User: The target is the PTS system mannose/fructose/sorbose family transporter subunit IIB from Lacticaseibacillus paracasei.

Target sequence: MDIKNVRVDSRGIHGQVATTWIPLFDINRIIVIDDDSVKDTTQKMALKLARPEGTKLSILSADKAYIRLTDPLAYSGERTLILFQKISTVKSLAEKGYHFNEITLGNIPNREGTKKIEKTINLTSDEITIVNGLIASGTTIIYQMVPKDRPVILEEIK

Starting minibinder sequence: FDDFDSDDPASLEKMVKYLKENPEEMEKLLEFLKKAIKNGNLYPTPDMIKMIPILEKLRKERQ

Modelled complex:
Amino acid sequence: MDIKNVRVDSRGIHGQVATTWIPLFDINRIIVIDDDSVKDTTQKMALKLARPEGTKLSILSADKAYIRLTDPLAYSGERTLILFQKISTVKSLAEKGYHFNEITLGNIPNREGTKKIEKTINLTSDEITIVNGLIASGTTIIYQMVPKDRPVILEEIK
Amino acid sequence: FDDFDSDDPASLEKMVKYLKENPEEMEKLLEFLKKAIKNGNLYPTPDMIKMIPILEKLRKERQ
């Protein structure tokens, strides 16, 4: 596969993904990596209905995603957008030994115990630890909601 | 539960058949879609635009 973009966006396949990021990279497969969505028939059907026209959809657990990401024949010839709904799932892949060069944070909403990092990025202390660990291991973390926004490269979060 | 990995688009017909046989799942999906579209959390695709009226008709037929 040709991985064009890797995103964490808690809203899943929402309008910004469908109308901006997918056309920008000429994406023909969206890979949603989320253990909850794999286990919940309702969430799985909602993602299937949210599939933009002209794209293929994969909904994978972290375990299955690791297998696909480490298989050089998986999704051969396809231009892929990888979509995480939680930062903790990115950590799960890193613990298995899979590291992305670059991850874009789009929307992670305010929740109990979160600190605002950017306009649409709110992280718990555990999530900050994950992001800082990814940065320290060489992953470029970018804040960018839509392509027209100037990308912000995140440094270690204090 | 099984991962989903498809080279073909999902069939609305298969979903409707499943949801006719599983009314609790149908209610969950319908309310989830309506709430998510209202809040701007989902993009209203052609499949959603077709599916929502179908699910509302099924709900009405059971009442």

Advisor: All structures and binding effects here are computational predictions, not experimental measurements.

User: Classify F1L/L29Y as affinity-enhancing, affinity-reducing or neutral relative to the starting design.

Advisor: It is predicted to be strongly affinity-reducing, so the start remains the current lead. In the starting binder, Phe1 touches target Lys39, and Leu29 in the second helix nestles against target Thr42, Met45, Ala46 and Leu49. The variant has no reliable bound model. Tyrosine may be too bulky for that patch, though either replacement could be responsible.

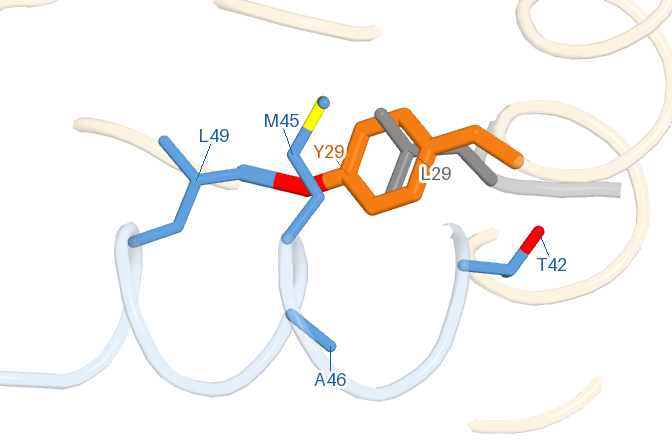
L29Y beside target Thr42, Met45, Ala46 and Leu49, with the old side chain gray, the new one orange and target residues blue. Dashes in these pictures mark polar contacts in a single prediction; the text counts only contacts that most of the models share.

User: Should S6Q/T45S bind worse than the current lead?

Advisor: No, it should bind about the same, and it is not kept. Binder Gln6 retains serine's backbone pairing with target Leu57 and adds hydrogen bonds there and to Arg29. Binder Ser45, like threonine, hydrogen-bonds to the target's Leu49 backbone, so threonine's methyl group seems dispensable.

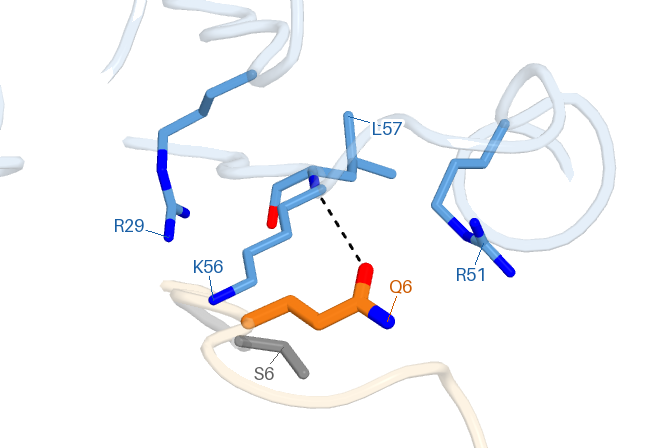
S6Q with target Arg29, Arg51, Lys56 and Leu57.

User: Describe how F4V/S6M binds compared with the current lead.

Advisor: Predicted binding is about equal, so the lead stands. On the binder's short strand, Val4 loses phenylalanine's contact with target Leu57 but still meets Lys48 and pairs with the Ile59 backbone. Binder Met6 trades backbone pairing with target Leu57 for contact with Lys48. A smaller hydrophobic residue appears tolerable at position 4, at least in this combination.

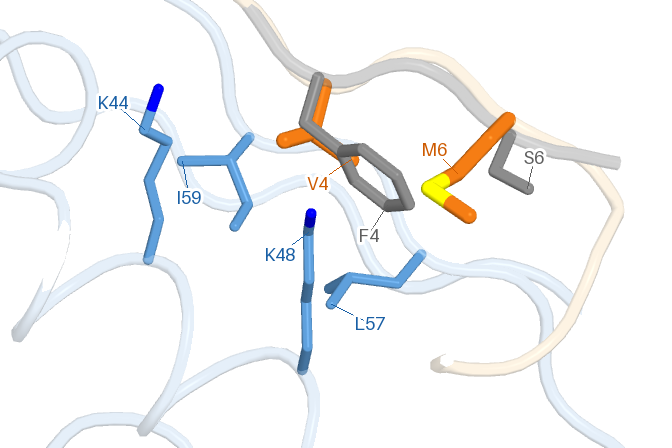
F4V/S6M with target Lys44, Lys48, Leu57 and Ile59.

User: Is binding worse or better with D5L/L29S?

Advisor: Worse, by prediction. Binder Asp5 forms salt bridges with target Arg29 and Arg68 and hydrogen bonds with Ser58 and Tyr75; leucine can do neither and rests against Lys56. Binder Ser29 exchanges leucine's hydrophobic contacts for a hydrogen bond to target Thr42. The binder shifts, and both losses plausibly contribute.

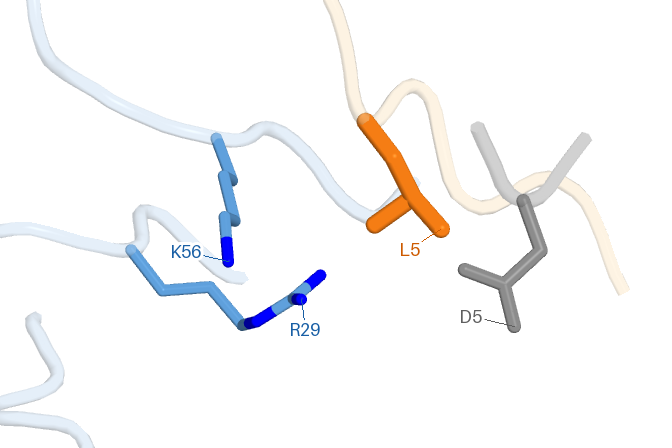
D5L near target Arg29 and Lys56, with the old binder overlaid on the new pose.

User: Will the target be bound less tightly after P9G/E25D?

Advisor: No, about as tightly in the model, and the lead is unchanged. Binder position 9 only grazes target Arg51 with either residue. The shorter Asp25 loses glutamate's hydrogen bond to target Thr42, while binder Lys28 gains a salt bridge to target Asp40, possibly compensating.

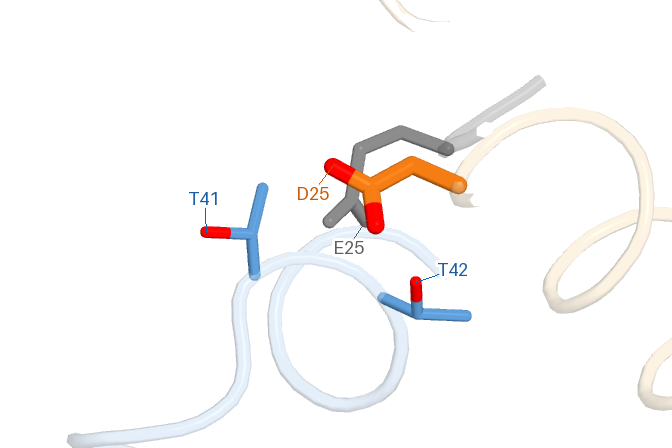
E25D with target Thr41 and Thr42.

User: How would you classify the effect of L12F/K28E on affinity?

Advisor: Neutral in the predictions, so it is not adopted. Binder Phe12 reaches target Leu49, which leucine hardly touches, and binder Glu28 adds a hydrogen bond to target Thr42. However, binder Asp5 loses its bonds to target Arg68 and Tyr75, which may offset those gains.

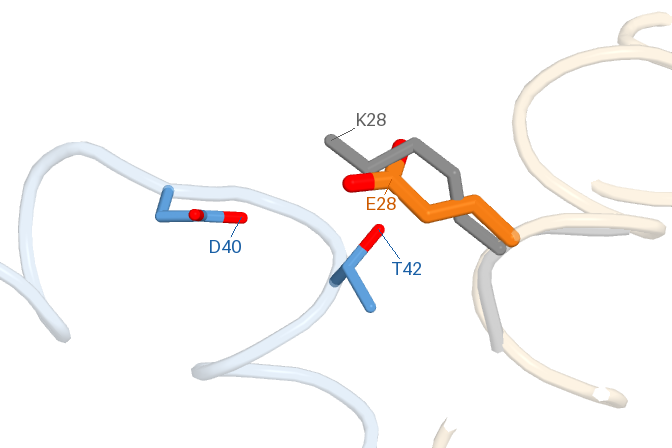
K28E with target Asp40 and Thr42.

User: Should D7A/L12A bind worse than the current lead?

Advisor: Yes, it should bind worse. Binder Asp7 makes salt bridges with target Arg29 and Lys56, whereas alanine only brushes Arg51. Binder Ala12 has no lasting target contact, and the backbone pairing of binder Phe4 with target Ile59 disappears. Trimming both side chains may unsettle the strand, but their effects cannot be separated.

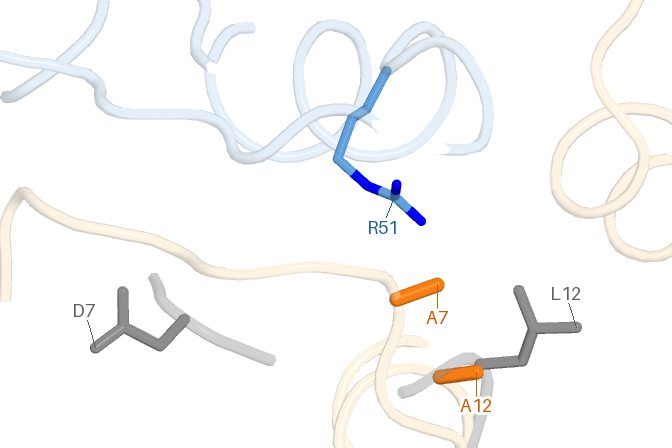
D7A/L12A near target Arg51, with the old binder overlaid on the new pose.

User: How does Y18E/K28M compare with the current lead?

Advisor: It is predicted to bind more weakly. Tyr18, in the binder's first helix, lies across target Thr41 and Met45; glutamate keeps only Met45. Binder Met28 largely loses lysine's contact with target Thr42. A charged group is probably a poor substitute for a ring beside methionine, though both replacements reduce contact.

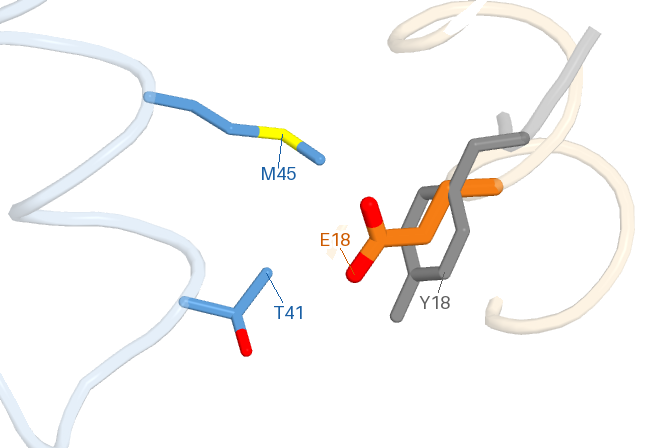
Y18E with target Thr41 and Met45.

User: Is binding worse or better with T45S/M48L?

Advisor: Better, by prediction, and this design becomes the current lead. Binder Ser45 preserves the hydrogen bond to the target's Leu49 backbone. Leu48, in the binder's third helix, contacts target Leu49, where methionine also reaches Ala50. Elsewhere, binder Phe32 gains target Thr42 and Gln43, and binder Tyr43 pairs with the target's Ile13 backbone. Leucine may seat this region better, since T45S gives no gain alongside S6Q, but neither replacement is tested alone.

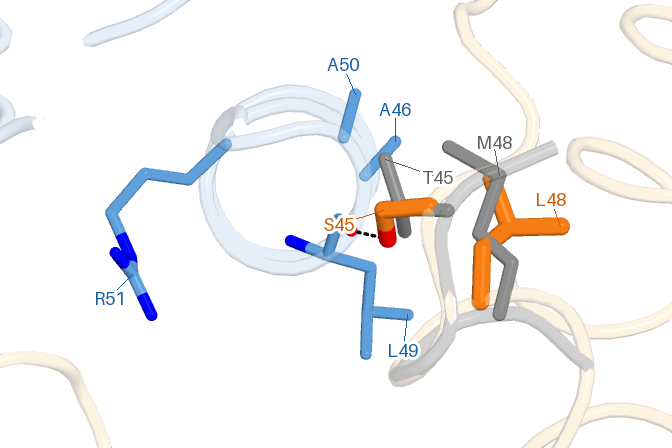
T45S/M48L with target Ala46, Leu49, Ala50 and Arg51.

User: Will the target be bound less tightly after L19M/S45I?

Advisor: Yes, far less tightly according to the prediction, which finds no dependable binding arrangement. In the lead, binder Leu19 touches target Met45. At binder position 45, serine and threonine both offer a hydroxyl near the target's Leu49 backbone. Isoleucine is larger and has none, a plausible cause, although L19M may contribute.

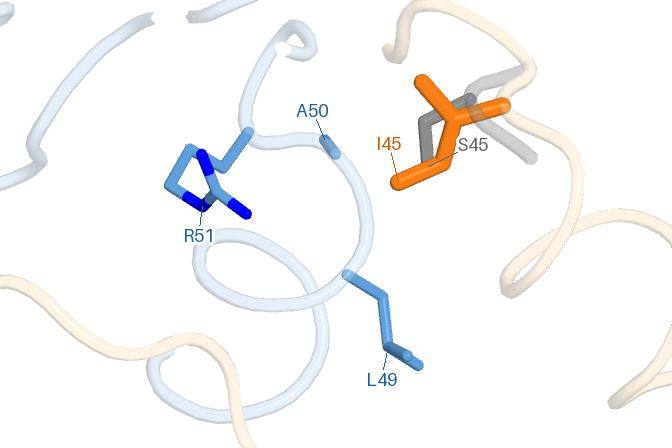
S45I with target Leu49, Ala50 and Arg51.

User: Classify D2E/D3N as affinity-enhancing, affinity-reducing or neutral.

Advisor: It is computed to be neutral, so the lead stays. Binder position 2 bonds to target Lys44 through its backbone, which glutamate preserves. Binder Asn3 keeps aspartate's contacts with target Leu60, Ser61 and Lys64 and adds a hydrogen bond to Ser61. Negative charge seems unnecessary at position 3.

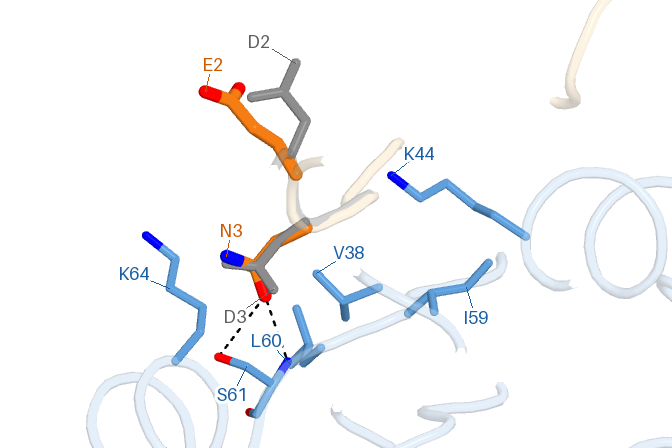
D2E/D3N with target Val38, Lys44, Ile59, Leu60, Ser61 and Lys64.

User: Should D5E/D7N bind worse than the current lead?

Advisor: No, it should bind similarly, and it is not carried forward. Binder Glu5 still bonds to target Arg68 and Tyr75 but loses Arg29 and Ser58. Binder Asn7 gives up the salt bridge to target Arg29 while removing a negative charge near target Glu78, perhaps an even trade. Keeping an acid at position 5 may matter more than keeping every bond.

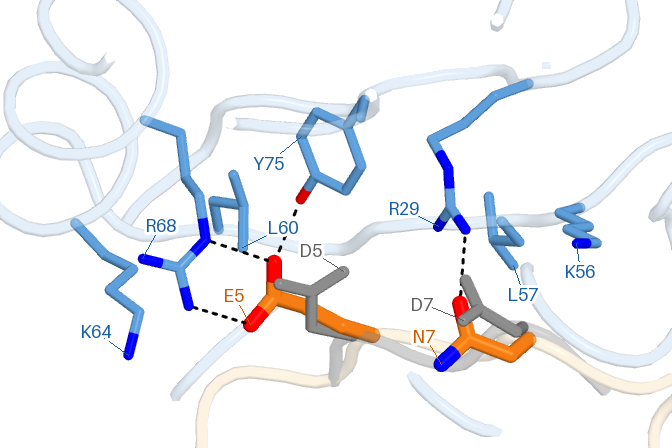
D5E/D7N with target Arg29, Lys56, Leu57, Leu60, Lys64, Arg68 and Tyr75.

User: Describe how F4Y/N39D binds compared with the current lead.

Advisor: It is predicted to bind more tightly and becomes the current lead, retaining T45S/M48L. Binder Tyr4 meets target Lys48, Leu57 and Ile59 just as phenylalanine does, with the same backbone pairing. Position 39, in the binder's second helix, has no persistent target contact before or after. The contacts do not explain the gain, and neither replacement can take sole credit.

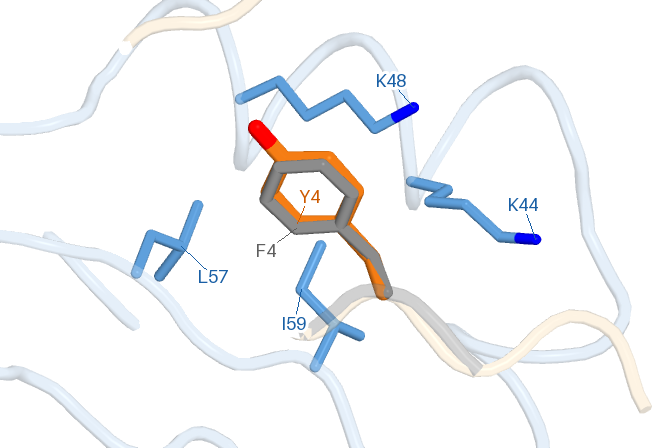
F4Y with target Lys44, Lys48, Leu57 and Ile59.

User: Is binding worse or better with Y4F/L42Y?

Advisor: Much worse, by prediction. Binder Phe4 keeps tyrosine's contacts. In the binder's loop, Leu42 sits against target Ala46 and Ala50; tyrosine also reaches Leu47, while binder Ser45 loses contact with target Ala50. Since earlier leads accommodate Phe4, crowding by Tyr42 is the likelier cause, although the reversal may also cost something.

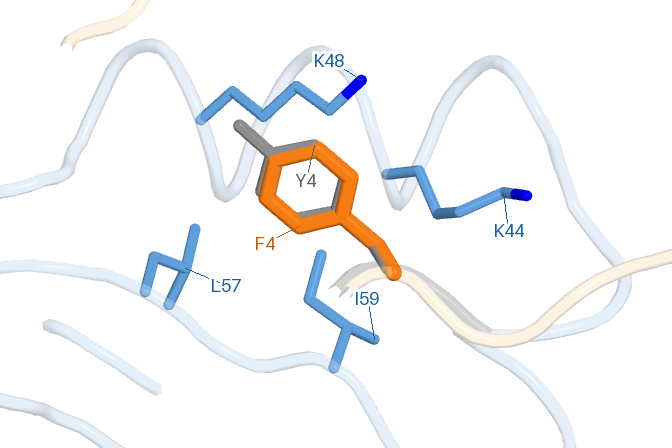
Y4F with target Lys44, Lys48, Leu57 and Ile59.

User: Will the target be bound less tightly after D5A/P9A?

Advisor: Yes, less tightly in the model. Binder Ala5 loses aspartate's salt bridges and hydrogen bonds, and Ala9 loses proline's contact with target Arg51. Binder Asp3 takes over target Arg29 and Ser58 but leaves Leu60 and Ser61. Both designs that remove the acid at position 5 fare worse, suggesting that it anchors the strand.

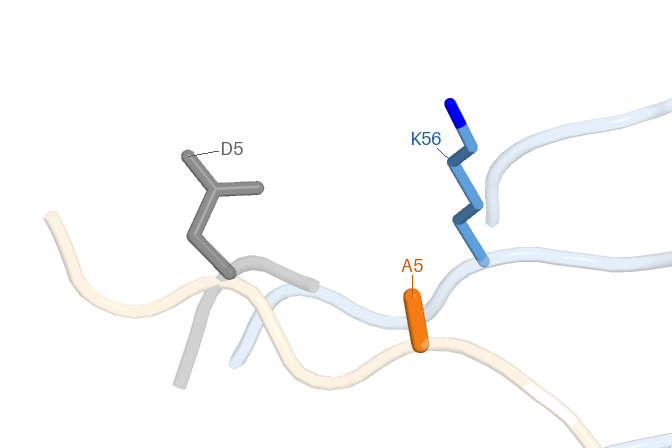
D5A near target Lys56, with the old binder overlaid on the new pose.

User: How would you classify the effect of Y4G/L48T on affinity?

Advisor: Affinity-reducing, in the predictions. Binder Gly4 still pairs with the target's Ile59 backbone but has no side chain to cover Lys48, Leu57 and Ile59. Binder Thr48 swaps leucine's contacts with target Leu49 and Ala50 for a hydrogen bond to the Leu49 backbone. Hydrogen bonds apparently fail to make up for the lost nonpolar contact.

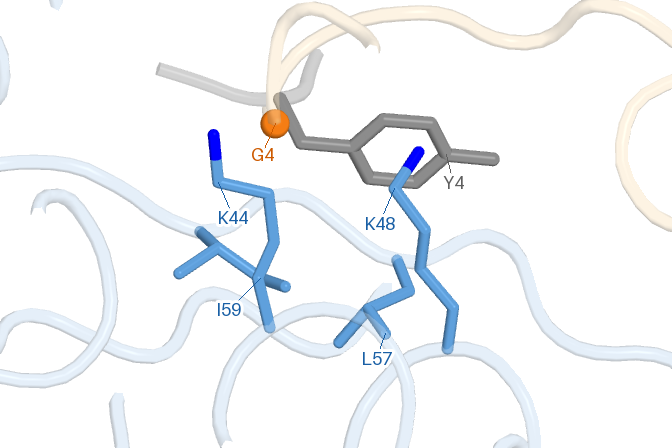
Y4G with target Lys44, Lys48, Leu57 and Ile59.

User: Should Y4N/L29E bind worse than the current lead?

Advisor: Yes, it should bind worse. Binder Asn4 keeps target Ile59 and touches Lys44, but loses Lys48 and Leu57. Binder Glu29 hydrogen-bonds to the target's Ala46 backbone, yet places a charge beside Met45, where leucine offers a nonpolar surface. Both sites probably prefer hydrophobic side chains.

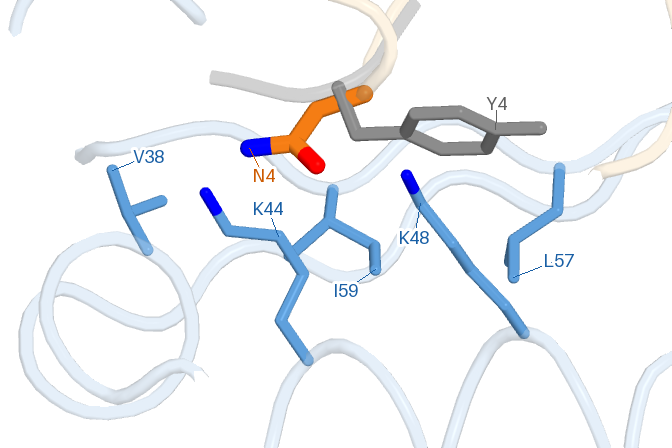
Y4N with target Val38, Lys44, Lys48, Leu57 and Ile59.

User: How does E25T/Y43T compare with the current lead?

Advisor: It is predicted to bind far more weakly. Binder position 25 only skims target Thr41 and Thr42 either way. Binder Tyr43, however, pairs with the target's Ile13 backbone and lies against Ile13, His14, Gly15, Ala18 and Pro52, while threonine scarcely reaches Gly15 and Thr19. Losing that broad ring contact is the likelier cause.

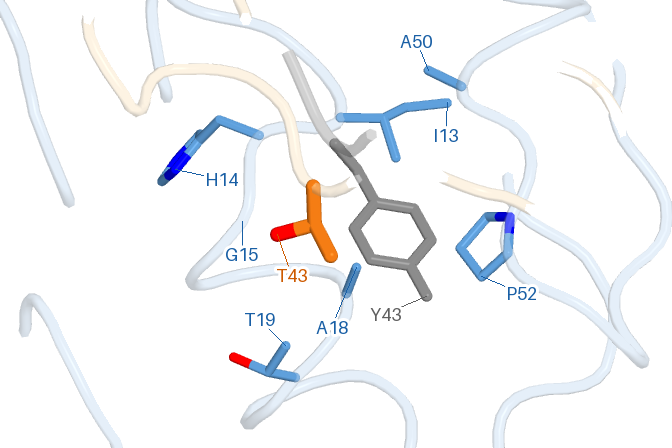
Y43T with target Ile13, His14, Gly15, Ala18, Thr19, Ala50 and Pro52.

User: Is binding worse or better with Y18T/E25D?

Advisor: Worse, by prediction. Binder Thr18 keeps target Met45 but loses Thr41, and binder Met15 also loses its contact with target Met45. Binder position 25 stays marginal. E25D is tolerated alongside P9G, and both designs lacking Tyr18 fare worse, which points toward the missing ring.

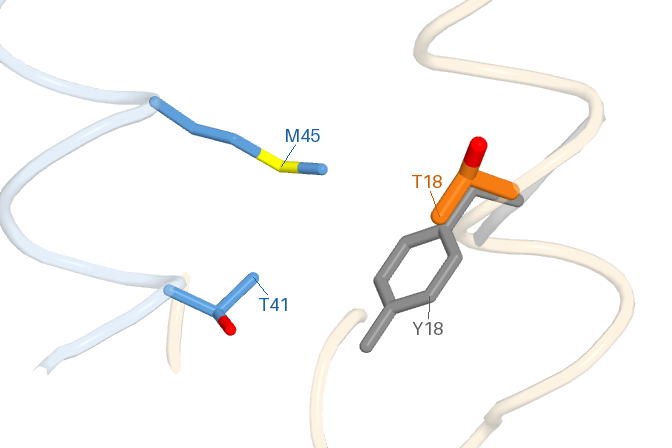
Y18T with target Thr41 and Met45.

User: Which design is best overall?

Advisor: The design carrying F4Y/N39D/T45S/M48L, which is predicted to bind far better than the start.

Final sequence: FDDYDSDDPASLEKMVKYLKENPEEMEKLLEFLKKAIKDGNLYPSPDLIKMIPILEKLRKERQ

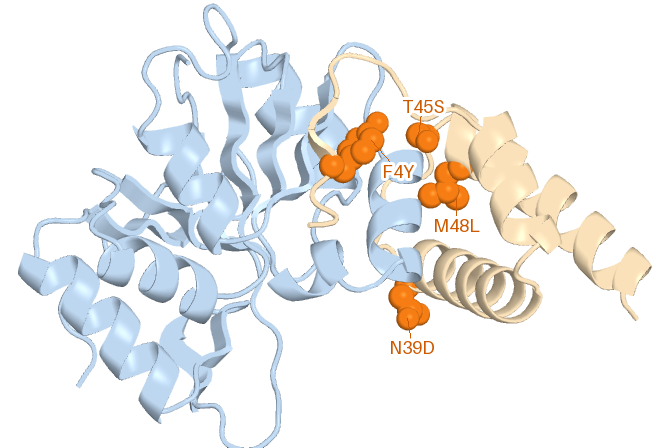
The final complex, with the target pale blue, the binder pale orange and side chains that differ from the start as orange spheres.

User: What does this target want from a binder?

Advisor: The predictions favor a short binder strand paired with target Leu57 and Ile59, carrying a hydrophobic or aromatic residue at position 4 and an acid at position 5 facing target Arg29 and Arg68. Binder positions 2, 3, 6 and 7 accept some variation.

Along the target helix bearing Met45, Ala46, Leu49 and Ala50, they favor nonpolar cover from binder Tyr18 and leucines at 29, 42 and 48, supported by Met15, Leu19, Phe32 and Leu33. The binder's loop does best with a small hydroxyl side chain at 45 and the ring of Tyr43 near target Ile13 and His14. Asp39 accompanies a predicted gain without a clear interface role.

The predictions disfavor removing the acid at binder position 5, losing the rings at 18 or 43, placing small polar or charged residues at 4, 29 or 48, and adding bulk at 29, 42 or 45. Because the replacements come in pairs, these individual preferences remain inferences.